# Side-chain chemistry at a nanobody interface with a DUF433 protein

A site that mixes acidic and basic side chains with exposed hydrophobic ones asks a binder to cover nonpolar surface without stranding charges away from water. The DUF433 domain-containing protein from Halobacteriales presents such a site across its helices and loops.

Target sequence: MSSVEVYGIVPGEESEIHDEPHIEGSRITVRYVYSQVEERGLRPESVADRYDLDLADVYAALTYYHRNPEVMGRVEKRRERLSEKAAEMTTLTPPHDRLRR

Starting nanobody: QVQLVETGGGLVQPGGSLRLSCAASGFTLINYDMGWARQVPGKGLEWVSYISVDGFTLYQSSVKGRFTISRDNAKSTVYLQMNSLKPEDTAVYYCARRKPGRSYYDFVFNFAYWGQGTQVTVSS

Predicted starting complex, target first:
């Protein structure tokens, strides 16, 4: 099932900088914009000002969220799985050149 | 030049609290996922907590519910509030910046820059 494209929003599978849908040129995700506006009740203009975003990009993120419920549902499930897996981990596999003794 | 400086460590009794700070310079903090790791004496490096640019947080099970990671992008600082401390929390705590990458899950393999660490000792 394909996603509905929204200008200014990069799907995660097409991105080099984030595996979630996000604003082009930024790591600010669609999920985050949704949380600030729809969950916290901030005005879109306030979110744009706070994060130095174009207002058009904030509306694009909200549009993407509501036009792609299956994609956004997968984002939520992936975050839940990460939270569960992280809670079970106790030891890092450290980066090779940054290993501390 | 990327620099991370941890402060706030010290000696504390079991059940006590500490707040660690990580002062970041040489980059714009708002653009980066950040985390905390610790090295327990005689053990390897252990991840503790993670916070994404957009506030998504992850915690290791041994600290979940007791530790809280946060960020203040205006002050270029990451915090770790540590409550209900136990002797097994004794470690050197490091702040780390994640390499840019697509997946939250790869954070354990993608920390690129580390601070000098701050010692936390939980003992009677």
């Amino acid at each position: 099932m394909s996603s509905v494209e929204v200008y200014g929003i990069v799907p995660g599978e097409e991105s080099e900088i984030h595996d979630e849908p996000h604003i082009e040129g930024s790591r600010i995700t669609v999920r985050y914009v949704y949380s600030q506006v729809e969950e916290r009740g901030l005005r879109p203009e306030s979110v744009a000002d706070r994060y130095d975003l174009d207002l058009a990009d904030v509306y694009a993120a909200l549009t993407y969220y509501h036009r792609n419920p299956e994609v956004m549902g997968r984002v939520e499930k992936r975050r839940e799985r990460l939270s569960e897996k992280a809670a079970e981990m106790t030891t890092l596999t450290p980066p090779h050149d940054r290993l501390r003794r | 030049q990327v620099q991370l400086v941890e402060t706030g460590g010290g000696l504390v009794q079991p059940g006590g609290s500490l707040r660690l700070s990580c002062a970041a310079s040489g980059f714009t903090l708002i653009n980066y996922d950040m985390g905390w790791a610790r090295q327990v004496p005689g053990k390897g490096l252990e991840w503790v907590s993670y916070i994404s640019v957009d506030g998504f947080t992850l915690y290791q099970s041994s600290v979940k519910g007791r530790f809280t990671i946060s960020r203040d992008n205006a002050k270029s600082t990451v915090y770790l509030q540590m409550n209900s401390l136990k002797p097994e929390d004794t470690a050197v705590y490091y702040c780390a910046r994640r390499k840019p990458g697509r997946s939250y899950y790869d954070f354990v393999f993608n920390f690129a820059y580390w601070g000098q660490g701050t010692q936390v000792t939980v003992s009677s």

All structures here are computed, and each verdict on binding is a prediction drawn from a modelled interface, not a measurement. Numbering is sequential along each chain and follows no antibody scheme. Every mutant carries edits to the baseline, the best binder so far, and is compared with it.

## The CDR2 contacts and the flanking CDR3 loop

Y113D replaces a CDR3 tyrosine that has no lasting contact with the target. The edit is predicted to be harmless, and the baseline stands. The aspartate also finds no partner, which probably explains the tolerance.

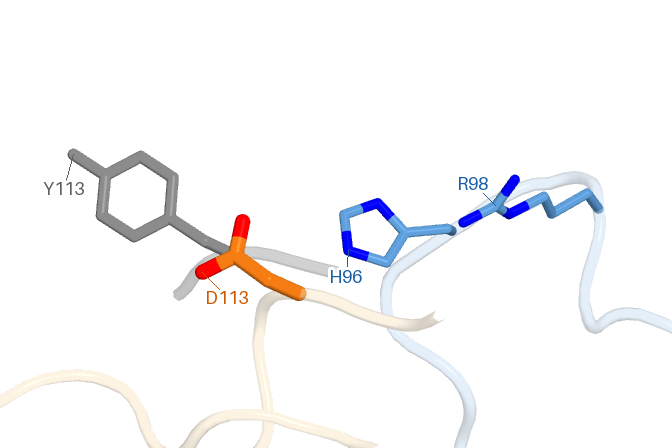
Y113D near target H96 and R98, with the old side chain gray, the new one orange and target residues blue. Only one of the repeated predictions is pictured each time, with dashes for its possible hydrogen bonds; the text follows the consensus of the predictions, so the two can differ.

D54I+Y105K alters two loops. In CDR2, D54 hydrogen-bonds to target T29, rests against Y32 and forms a salt bridge with R79, despite the nearby acid E20. In CDR3, Y105 lies against target L82 and K85. By the model, this mutant is less likely to bind, and it is dropped. No reliable pose emerges; the lost carboxylate, the added positive charge or both could be responsible.

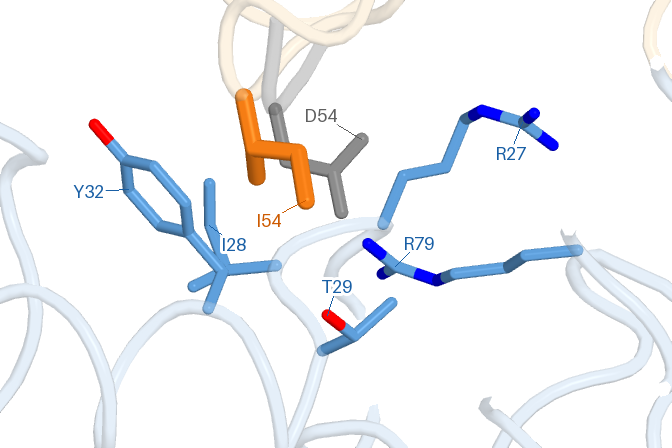
D54I among target R27, T29, Y32 and R79.

D54V+R102Y replaces the same aspartate along with a CDR3 arginine. That arginine hydrogen-bonds to the target backbone at G12, S15 and D19 and lies along E16 and H18. The pair is predicted to be harmful and is discarded. The binder cannot be placed with confidence, and since either edit could remove polar contacts, neither takes the blame alone.

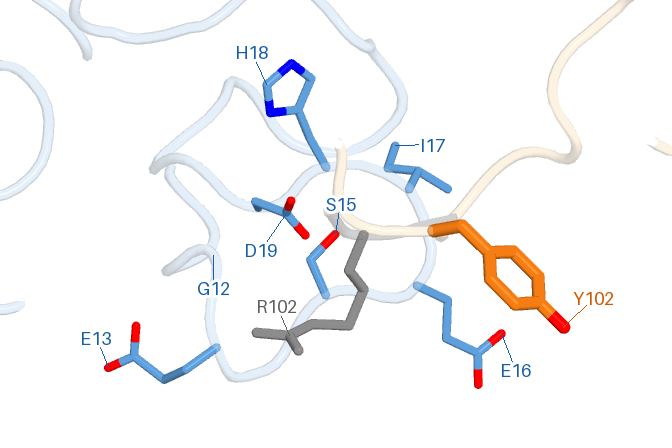
R102Y beside target G12, S15, E16, H18 and D19.

V108N puts an amide where a CDR3 valine touches target M89. Predicted binding is essentially unchanged, so valine stays. The asparagine holds no steady contact, while binder R102 gains a salt bridge to target D19 and binder Y104 a hydrogen bond to target E20, possibly in compensation.

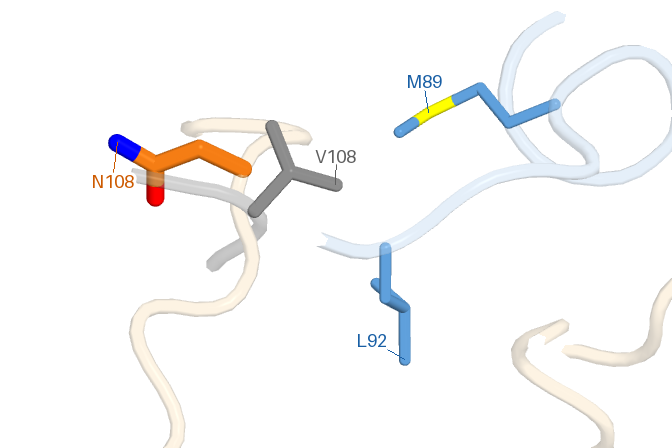
V108N near target M89 and L92.

F56D exchanges a CDR2 ring, which rests on target R79 and L82, for a small acid. The model makes binding less likely, and the edit is rejected. No dependable structure results, but the position probably needs nonpolar bulk against the leucine and the arginine's aliphatic stem.

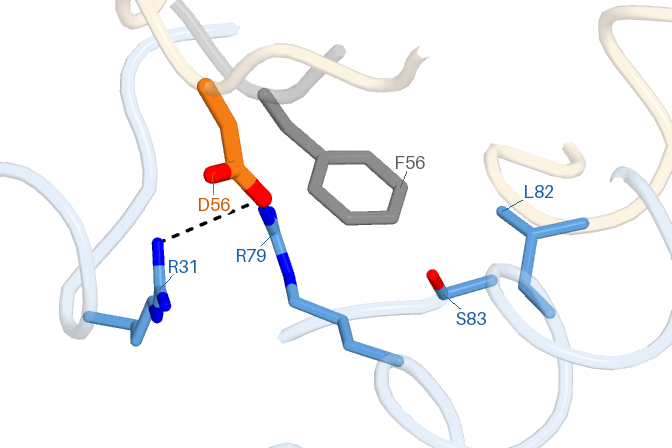
F56D facing target R79, L82 and S83.

F56L+G101S changes that ring together with a CDR3 glycine whose backbone hydrogen-bonds to target R27. The combination is predicted to be neutral and is not adopted. The serine preserves the backbone bond, and the leucine still meets target R79, though not L82. A smaller hydrophobe thus seems adequate, at least in this pairing.

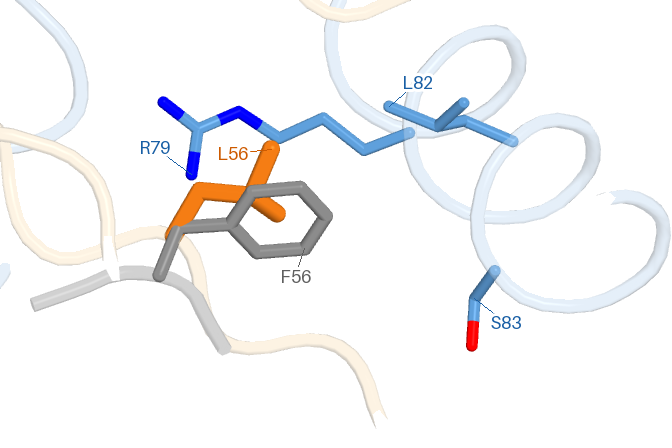
F56L facing target R79, L82 and S83.

G55E adds an acidic side chain at a CDR2 glycine with no persistent target contact. This mutant is more likely to bind, by the model, and becomes the baseline. The glutamate settles against target Y32, so it plausibly extends the interface beside binder D54.

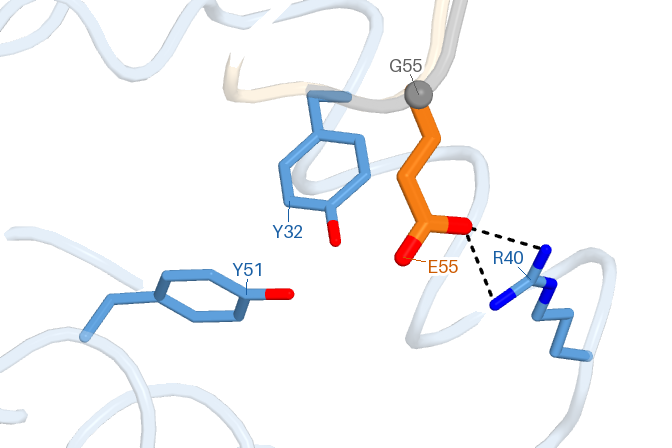
G55E with target Y32, R40 and Y51.

## CDR3 along the target helix and adjoining loops

V108W enlarges a valine that, in the new baseline, touches target L92. The predicted effect is negligible, and the edit is left behind. Tryptophan reaches both target M89 and L92, but covering more of this patch apparently adds little.

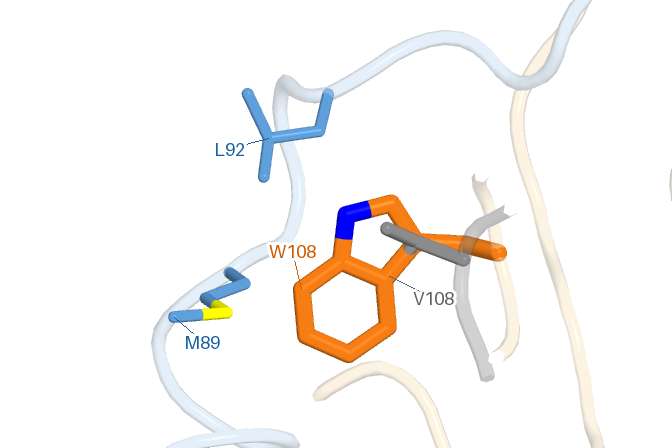
V108W beside target M89 and L92.

Y104V removes a tyrosine that lies against target H18 and hydrogen-bonds to it. The loss is predicted to be harmless, though the baseline keeps its tyrosine. Valine only grazes target D19 and L82; a new salt bridge from binder R102 to target D19 may offset the missing ring.

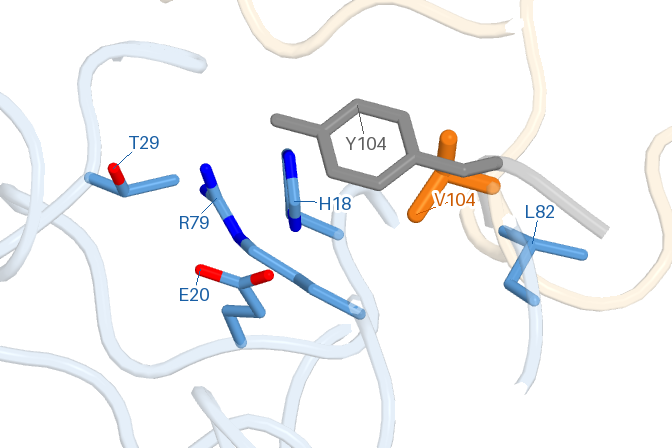
Y104V among target H18, E20, R79 and L82.

Y105E places an acid where tyrosine leans on target L82. The edit is predicted to be helpful and joins G55E in the baseline. Glutamate retains the leucine contact and adds a salt bridge to target R78, the likely source of the gain. Lysine, present here in an earlier double mutant, could not pair with that arginine.

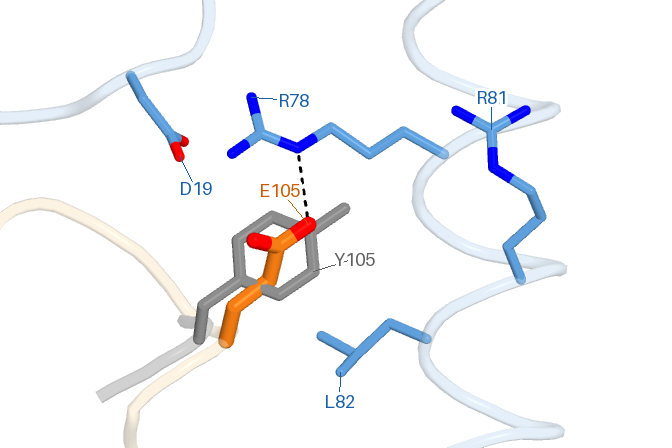
Y105E with target D19, R78, R81 and L82.

## The CDR2 pocket and the interface margins

S52A removes the hydroxyl of a CDR2 serine that does not steadily engage the target. Binding is about as likely as before, by the model, and serine remains. Alanine makes no contact either, suggesting a minor role at the interface, although binder S103 picks up a hydrogen bond to target R78.

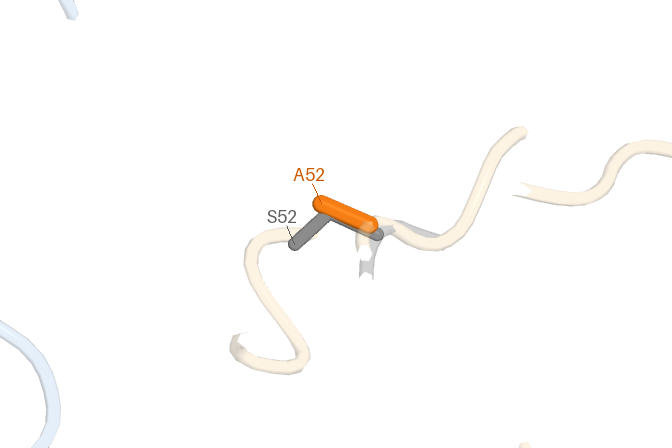
S52A, with no target residue close enough to be drawn.

D54Y changes only the aspartate that engages target T29, Y32 and R79. By the model, the mutant is far less likely to bind, and it is rejected. It yields no trustworthy pose. All three replacements of D54 remove its charge and hydrogen-bonding carboxylate, which suggests a shared cause, and tyrosine may also crowd the pocket.

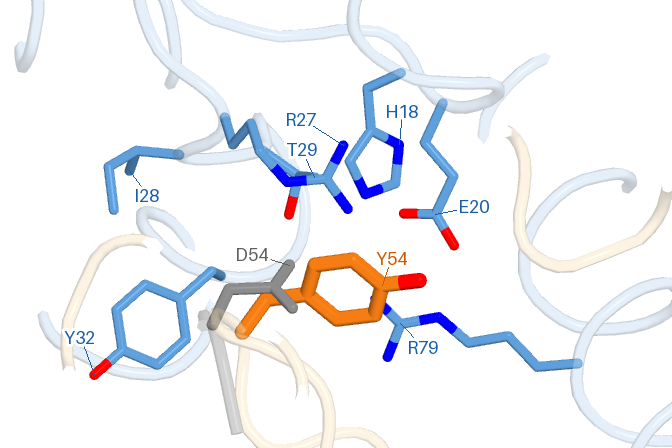
D54Y among target E20, R27, T29, Y32 and R79.

Y113W puts a larger ring in place of the CDR3 tyrosine that lacks a regular partner. The prediction hardly moves, and the baseline is retained. Tryptophan merely brushes target R101, consistent with a peripheral position that also accepts aspartate.

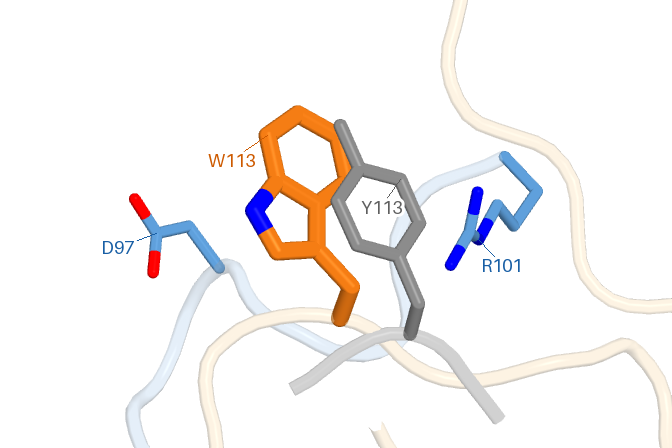
Y113W near target D97 and R101.

## CDR3 against the acidic and hydrophobic loops

V108I lengthens a valine that now touches both target M89 and L92. This edit is predicted to make no real difference and is not kept. Isoleucine holds neither contact steadily, again implying that little depends on them.

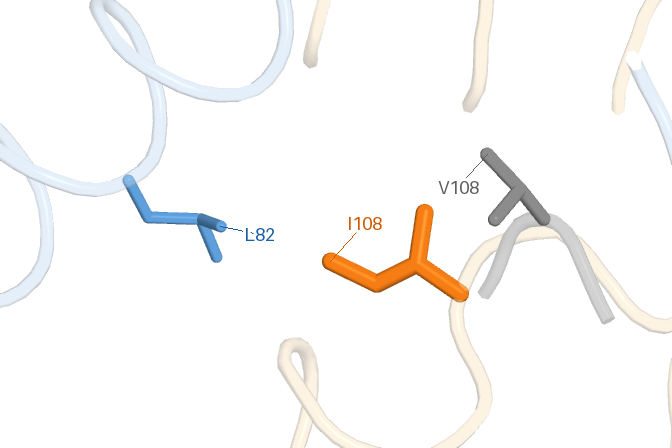
V108I near target L82, with the old binder laid onto the new pose.

R102K conserves the charge of the arginine that runs along target E16 to D19 and bonds to the backbone of G12, S15 and D19. The swap is predicted to be harmless, but arginine stays. Lysine loses the bond to target G12, keeps the others and forms a salt bridge with D19, so either long cation appears to suit this acidic loop.

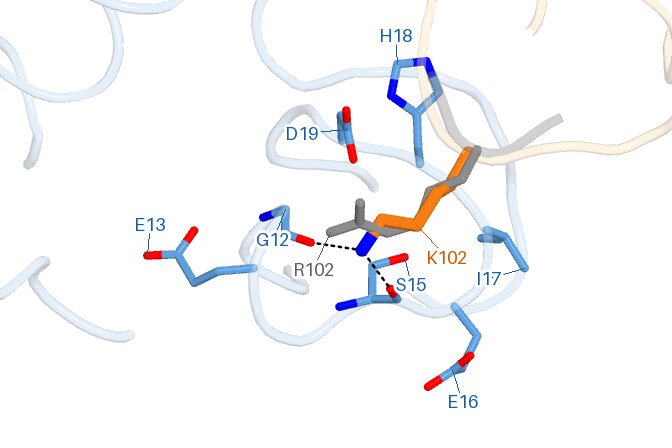
R102K beside target G12, S15, E16, H18 and D19.

R98L+V108L replaces a binder arginine lying close to the like-charged target R27, together with the valine on target M89 and L92. The model finds this mutant more likely to bind, and both edits enter the baseline. Binder L98 has no steady contact, while L108 keeps both of the valine's partners. Binder F111 now reaches target L92, and binder W47 stops packing against target M89. Relief of charge repulsion is a plausible explanation, given the neutral results of other edits at position 108, but neither leucine is tested alone.

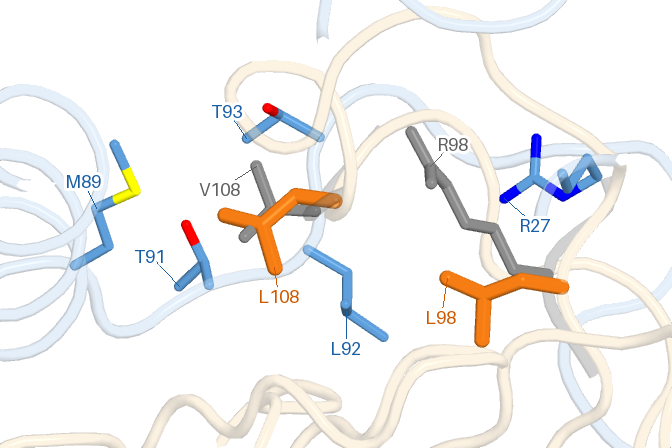
R98L+V108L with target R27, M89 and L92.

## The interface as a whole

The best design is G55E+R98L+Y105E+V108L. By the model it is far more likely to bind than the starting nanobody, although confidence in its interface is only moderate. In this complex, binder E55 also hydrogen-bonds to target Y32 and forms a salt bridge with target R40.

Final sequence: QVQLVETGGGLVQPGGSLRLSCAASGFTLINYDMGWARQVPGKGLEWVSYISVDEFTLYQSSVKGRFTISRDNAKSTVYLQMNSLKPEDTAVYYCARLKPGRSYEDFLFNFAYWGQGTQVTVSS

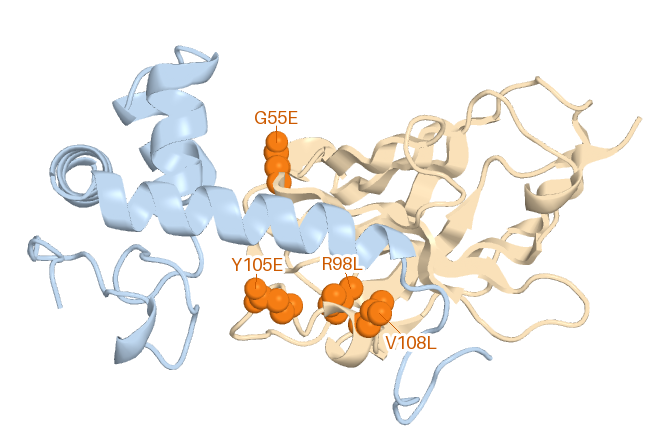
The final complex, with the target pale blue, the binder pale orange and the side chains that differ from the start as orange spheres.

The predictions favor a binder that meets the target's arginines with acids: D54 at target R79 and T29, E55 at target R40 and Y32, and E105 at target R78. They also favor a hydrophobe at binder position 56, and accept arginine or lysine at 102 along the acidic loop. Binder D33 pairs with target R27, and binder L45, W47, L58 and S61 line the target from L82 to L92, but these positions remain untested.

Binder positions 52, 104, 108 and 113 tolerate the replacements tried, and extra bulk alone at 108 or 113 brings no predicted gain. The changes to avoid are replacing D54 with a nonpolar or aromatic residue and putting a small acid at 56. More tentatively, the predictions disfavor positive charge at binder positions 98 and 105, where it would face target arginines.